The target is a secretion system C-terminal sorting domain-containing protein from Bacteroidota, possibly a single domain of it: MLHVFPNPANQYVVNAYKLDKEGELSIVSQDGRIVHTQIINPGQNQVVVRVNYLTSGIYVARMVEGKKVHSTKFTVK

The starting binder is a nanobody, numbered sequentially along its chain: QVQLQESGGGLVQAGGSLRLSCAASGSISSNYLMTWYRQAPGKQREWVATMNSDGYKNYASSVEGRFTLSRDNAKNTVYLQMNSLKPEDTAVYYCNLNQGRGRYWGQGTQVTVSS

Predicted starting complex, target first:
Amino acid sequence: MLHVFPNPANQYVVNAYKLDKEGELSIVSQDGRIVHTQIINPGQNQVVVRVNYLTSGIYVARMVEGKKVHSTKFTVK
Amino acid sequence: QVQLQESGGGLVQAGGSLRLSCAASGSISSNYLMTWYRQAPGKQREWVATMNSDGYKNYASSVEGRFTLSRDNAKNTVYLQMNSLKPEDTAVYYCNLNQGRGRYWGQGTQVTVSS
């Protein structure tokens, strides 16, 4: 489970997630470039990522847990 | 292909400062992410801060305002300036380089903050 808000985002995006083990969250631009990455842990249910430096457009929040991949799109204004 | 070496760790009293360095050697792409993580004994590895190749920075809320990323491109080195250190900042600090196809880790540097 991976949900992101607000959508559209201006300053930050909250990535709400559920994990059973350590995972990796990435923010990926439309051209496939990874613009942010961090390890995320099951003890937390969400992480806040600043996006105010990103060019306006569509981005993908991608969460990897072992071989499981969850993705959701959001817009940066 | 890429090797990372952390340095600058040590023992410091609460309220003190340290500057960690992560020096990269080898084939560094123009599009990368340099990330600091930390891990205390018995705890999960915790994200600290990330700098992208354009110099934009993100910080964990627990360190924002106290820790500052910077870099020296001529030396392929990213720095983590740690001010107002607290005992809960005690951990082994690791740097990580992500450049698309390759992810690389340093061996870590110990930071110990005494009360």

The site centres on the target's strand from V35 to I39, flanked by R33, I34 and N41, with E22, E24, R50 and Y53 nearby. The nanobody meets it with framework residues as well as its CDR loops. All structures and binding effects here are computed rather than measured, and may be mistaken. Each candidate is built on the best design so far, the baseline, and its substitutions are kept only if it improves on that design.

## Positions 31 and 32

The first candidate changes N to Q at position 31 and Y to N at position 32, both in CDR1. N31 rests against target R33, while Y32 has no steady contact. The predicted verdict is a gain, and the pair enters the baseline. Q31 still lies against R33 and N32 makes no steady contact, leaving the improvement unexplained.

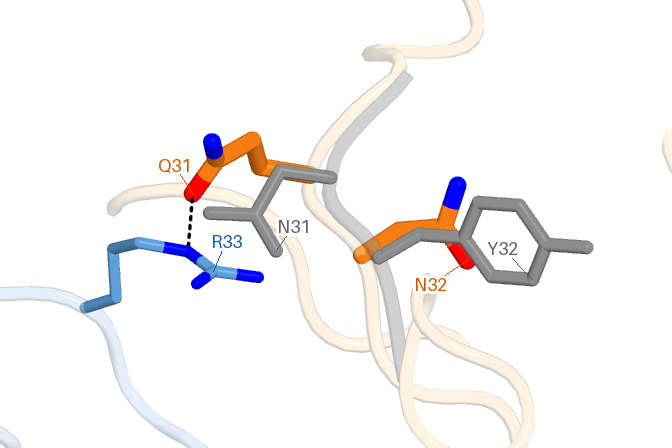
N to Q at 31 and Y to N at 32 near target R33, with old side chains gray, new ones orange and target residues blue. These views use one predicted model apiece and draw its polar contacts as dashes; the discussion ignores those that don't recur across predictions.

## Positions 50 and 56

In CDR2, T becomes Y at position 50 and Y becomes L at position 56. T50 touches target H36 and hydrogen-bonds to the T37 backbone; Y56 lies against target Y53. The modelled grip loosens greatly. No reliable pose emerges, so crowding at 50 and loss of the ring at 56 both remain possible causes.

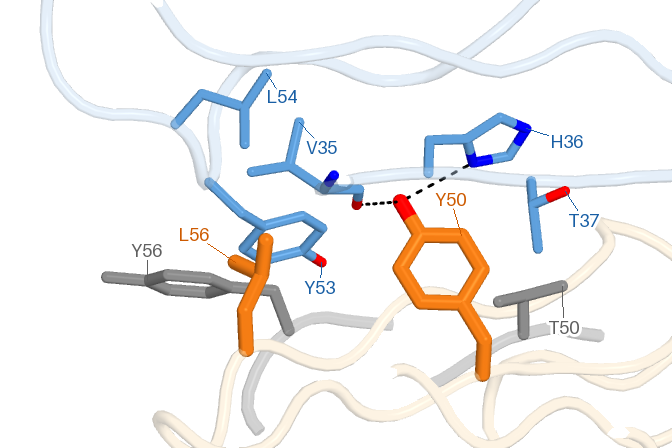
T to Y at 50 and Y to L at 56, with target H36, T37 and Y53.

## Position 58

N changes to Y at position 58 in CDR2. N58 touches target H36 and R50, and hydrogen-bonds to Y53 and the R50 backbone. With tyrosine, predicted binding comes out far weaker. The pose shifts, Y58 only grazes H36 and R50, and binder T50 loses its backbone bond. The ring is probably too bulky here.

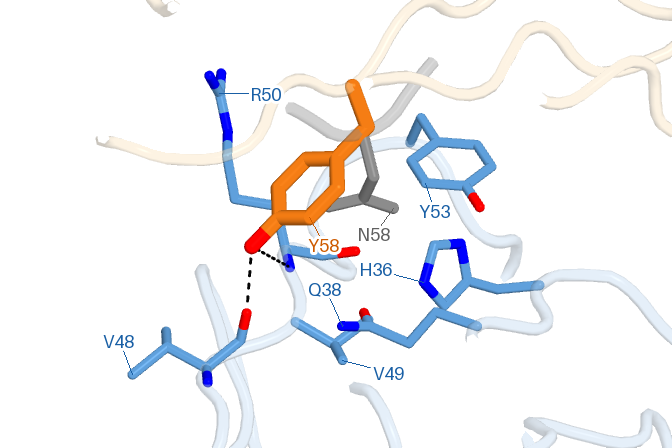
N to Y at 58, with target H36, R50 and Y53.

## Positions 53 and 57

S becomes K at position 53 and K becomes Q at position 57, two CDR2 sites without steady target contact. The complex is predicted to bind less tightly than the baseline. K53 finds no partner, Q57 brushes target Y53, and binder L33 and Y56 gain contacts, none of which explains the decline.

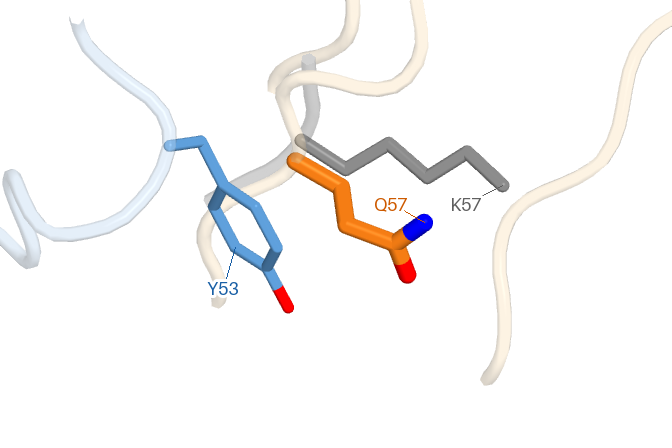
K to Q at 57, with target Y53.

## Positions 33 and 50

L changes to N at position 33 in CDR1, and T to Y at position 50. L33 covers target I34, H36 and T37, beside T50's contacts with H36 and the T37 backbone. The computed call is for worse binding. Y50 spreads over V35 to T37 and bonds to the I34 backbone, but N33 scarcely reaches I34 and binder R45 loses its bond to target N41. The new contacts apparently fail to replace the old.

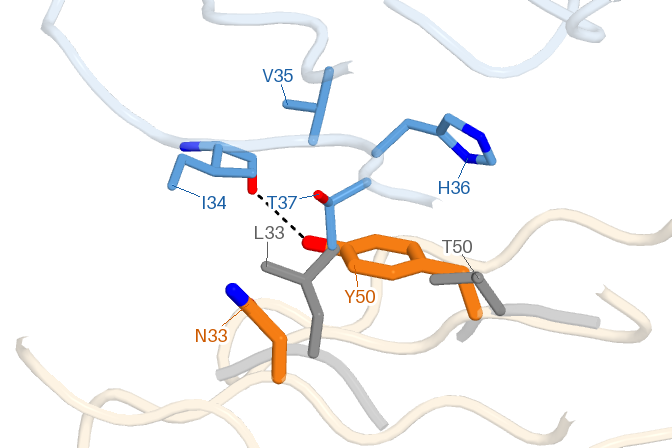
L to N at 33 and T to Y at 50, with target I34 to T37.

## Positions 52 and 56

In CDR2, N becomes R at position 52 and Y becomes N at position 56. Binder N52 grazes target V35 and Y53, and Y56 rests on Y53. The predicted verdict is a heavy loss. With no dependable pose, neither the long charged side chain nor the missing ring can be singled out.

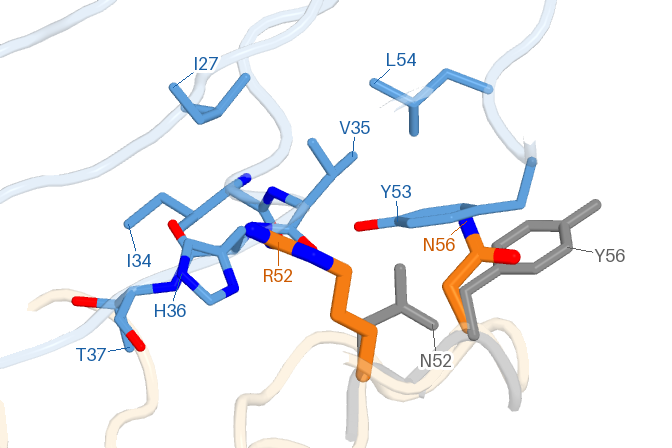
N to R at 52 and Y to N at 56, laid onto the earlier pose, with target V35 and Y53.

## Positions 31 and 103

Q changes to I at position 31, and R to S at position 103 in CDR3. Q31 touches target R33, and R103 forms a salt bridge with target E24. The predicted grip loosens. Neither new residue holds a steady contact, and added packing by binder L33 and Y37 seems not to compensate.

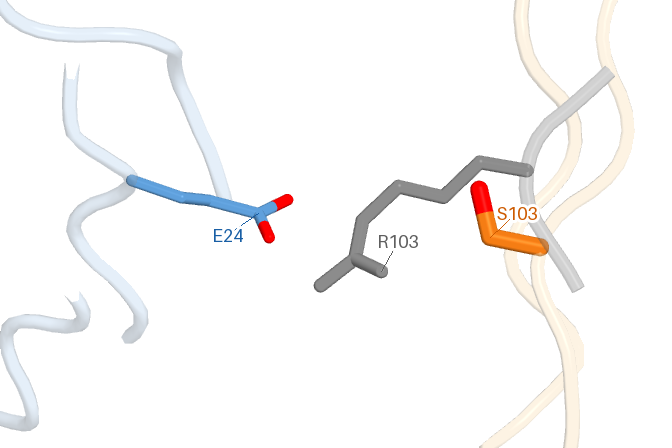
R to S at 103, with target E24.

## Positions 31 and 103 again

Here Q returns to N at position 31, beside target R33, and R again becomes S at position 103, opposite target E24. Modelled binding comes out weaker than the baseline's. N31 keeps the R33 contact, whereas S103 has none. The missing salt bridge is the shared suspect in both candidates, though neither isolates it.

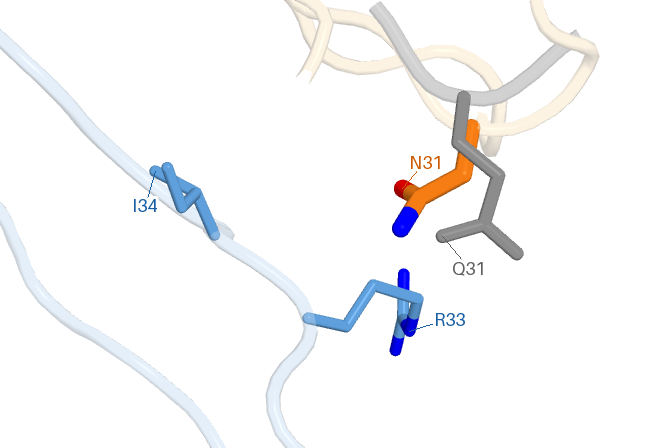
Q to N at 31, with target R33 and I34.

## Position 52

N changes to L at binder position 52, which only skims target V35 and Y53. The complex is expected to bind far less tightly. L52 still just brushes V35, and binder N58 leaves target H36. So marginal a contact explains little; the small polar asparagine may instead support the shape of CDR2.

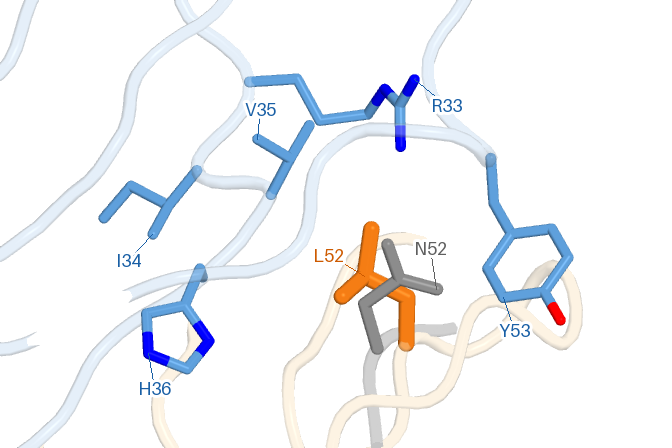
N to L at 52, with target V35, H36 and Y53.

## Position 58 revisited

N becomes Q at position 58, where the asparagine engages target H36, R50 and Y53. The prediction calls this better, and Q58 joins the baseline. It gives up the Y53 bond but keeps the H36 and R50 packing and the R50 backbone bond. Binder L33 now reaches target V35, and Y56 hydrogen-bonds to target N52. The longer amide plausibly lets these neighbours settle.

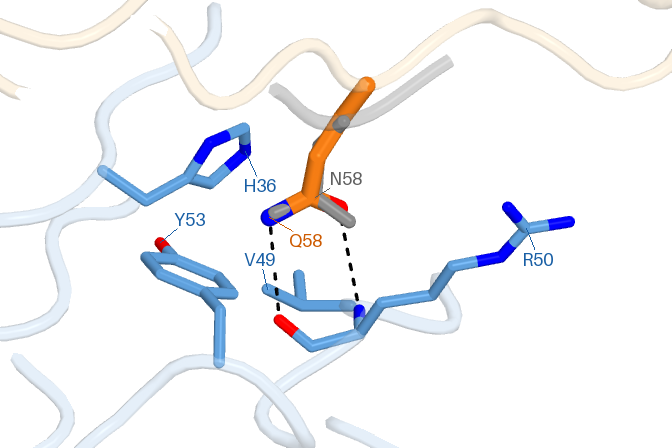
N to Q at 58, with target H36, R50 and Y53.

## Charge at position 58

Q changes to E at position 58, which touches target H36 and bonds to the R50 backbone. The computed verdict is a large loss. E58 only packs against R50, and binder Y56 loses its bond to target N52. Glutamate has glutamine's shape but cannot donate a side-chain hydrogen bond, which probably matters more than the nearby positive charge.

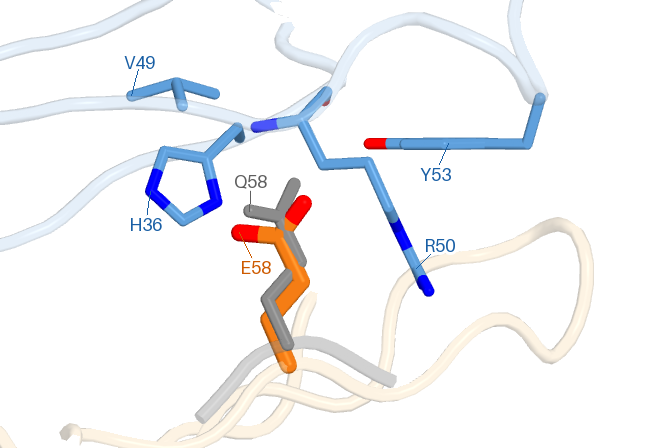
Q to E at 58, with target H36 and R50.

## Position 33

L becomes W at position 33, where leucine spans target I34 to T37. The modelled grip loosens sharply. The binder adopts a different pose, with W33 against target H36, Q38, V47 and V49, suggesting that the indole does not fit the original space.

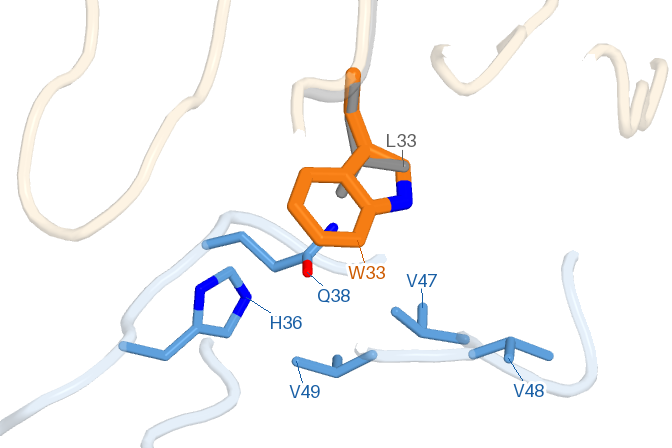
L to W at 33, with the old binder laid onto the new pose, beside target H36, Q38, V47 and V49.

## Positions 56 and 103

Y changes to V at position 56 and R to H at position 103. Y56 bonds to target N52 and rests on Y53; R103 pairs with target E24. Predicted binding comes out weaker. V56 keeps only the Y53 contact, and H103 touches and hydrogen-bonds to E24 without a salt bridge. Either lost interaction could be responsible.

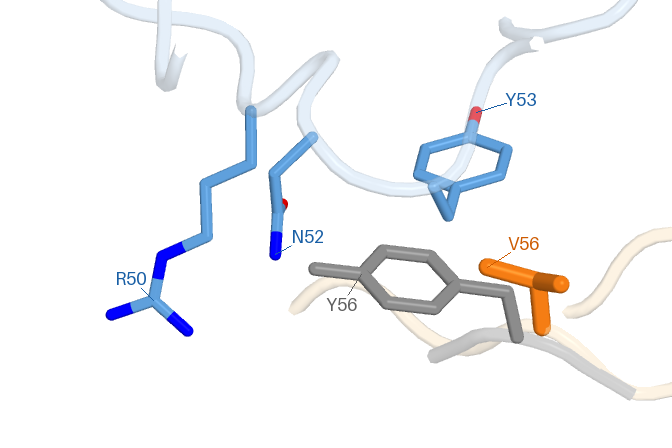
Y to V at 56, with target N52 and Y53.

## Positions 57 and 98

K becomes A at position 57, and N becomes T at position 98 in CDR3. K57 has no steady contact, while N98 grazes target E24, I34 and T37. The complex is predicted to bind more tightly, and both substitutions are kept. A57 stays clear, T98 packs against T37, binder Q31 gains a hydrogen bond to target R33, and T50 touches H36. Threonine's methyl group may improve the fit, although its share cannot be separated from alanine's.

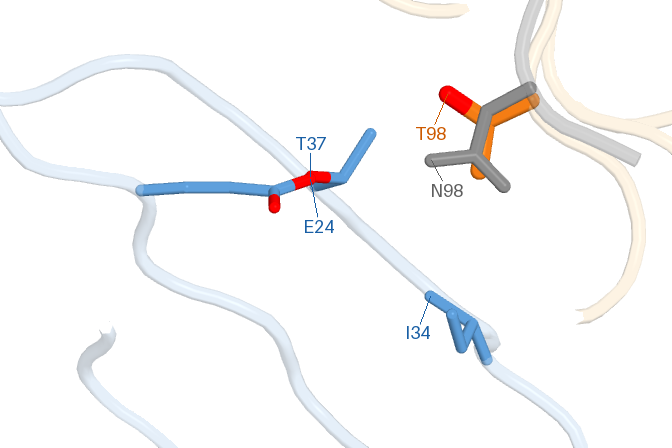
N to T at 98, with target E24, I34 and T37.

## Position 56

Y changes to W at position 56, which bonds to target N52 and lies against Y53. The modelled call is worse. W56 retains the Y53 contact but not the bond, so tyrosine's hydroxyl probably contributes something a larger ring does not replace.

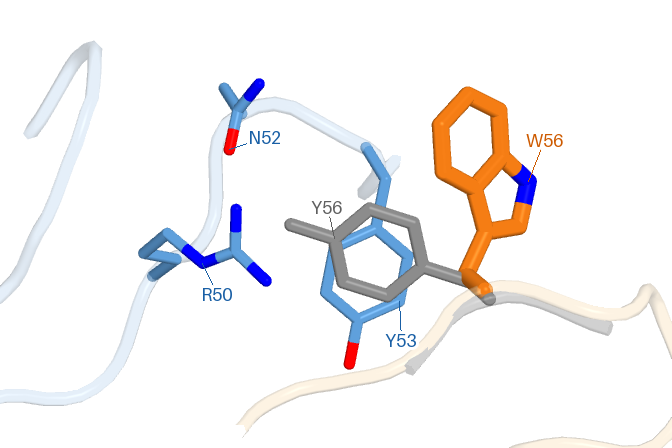
Y to W at 56, with target N52 and Y53.

## Positions 33 and 58

L becomes V at position 33 and Q becomes D at position 58. L33 covers target I34 to T37, and Q58 engages H36 and R50. The predicted verdict is a severe loss. V33 reaches only I34 and T37. D58 keeps the R50 backbone bond and adds a salt bridge, but leaves H36, while binder Y56 loses target N52. Even with a further bridge from binder D54 to target R33, charge pairing seems unable to repay the lost fit.

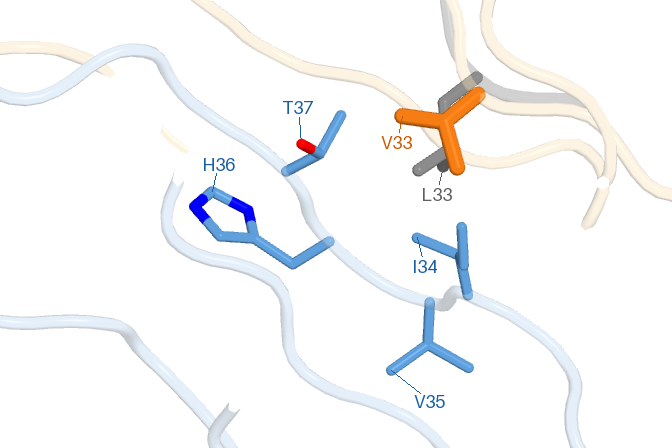
L to V at 33, with target I34 to T37.

## Positions 31 and 33

Q changes to E at position 31 and L to F at position 33. Q31 hydrogen-bonds to target R33, and L33 lies across I34 to T37. The computed grip loosens. E31 forms a salt bridge with R33 and F33 keeps leucine's partners, but binder W47 leaves target H36 and T50 loses the T37 backbone. The ring may be displacing its neighbours, though its effect is not isolated.

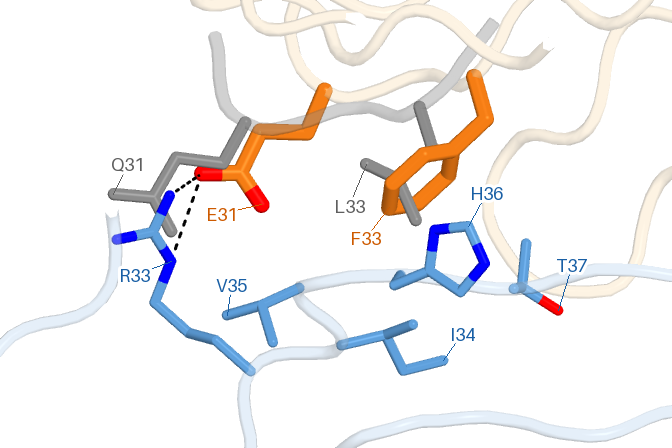
Q to E at 31 and L to F at 33, with target R33 to T37.

## What the target favors

The best design carries Q31, N32, A57, Q58 and T98, and is predicted to bind far better than the start, with a confidently modelled interface: QVQLQESGGGLVQAGGSLRLSCAASGSISSQNLMTWYRQAPGKQREWVATMNSDGYAQYASSVEGRFTLSRDNAKNTVYLQMNSLKPEDTAVYYCNLTQGRGRYWGQGTQVTVSS

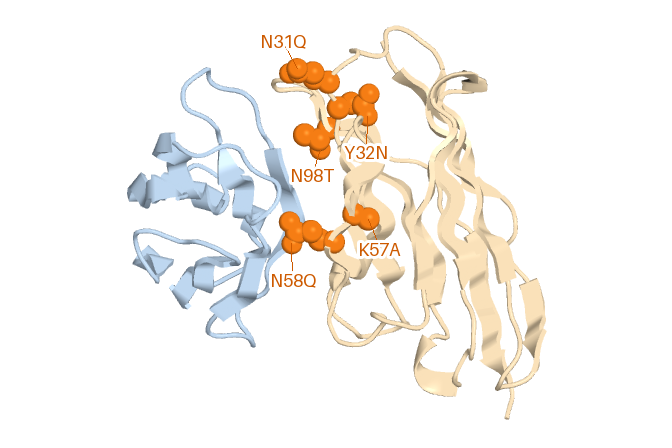
The final complex, with target pale blue, binder pale orange and side chains that differ from the start as orange spheres.

The predictions favor close coverage of the target's central strand: leucine at binder position 33 across I34 to T37, with compact threonines at 50 and 98. Framework Y37, W47 and W105 cover target H36, Q38 and I39, while R45 and E64 pair with target E22 and R50, although none of these was varied.

Around that core, the models prefer glutamine at 58 for the R50 backbone, tyrosine at 56 for target N52 and Y53, and asparagine at binder position 52. Glutamine at 31 facing R33 and arginine at 103 facing E24 also appear favored, on the evidence of paired substitutions only. The predictions argue against large rings at 33, 50 and 58, against shortening L33, and against acidic residues at 58, even with R50 so close.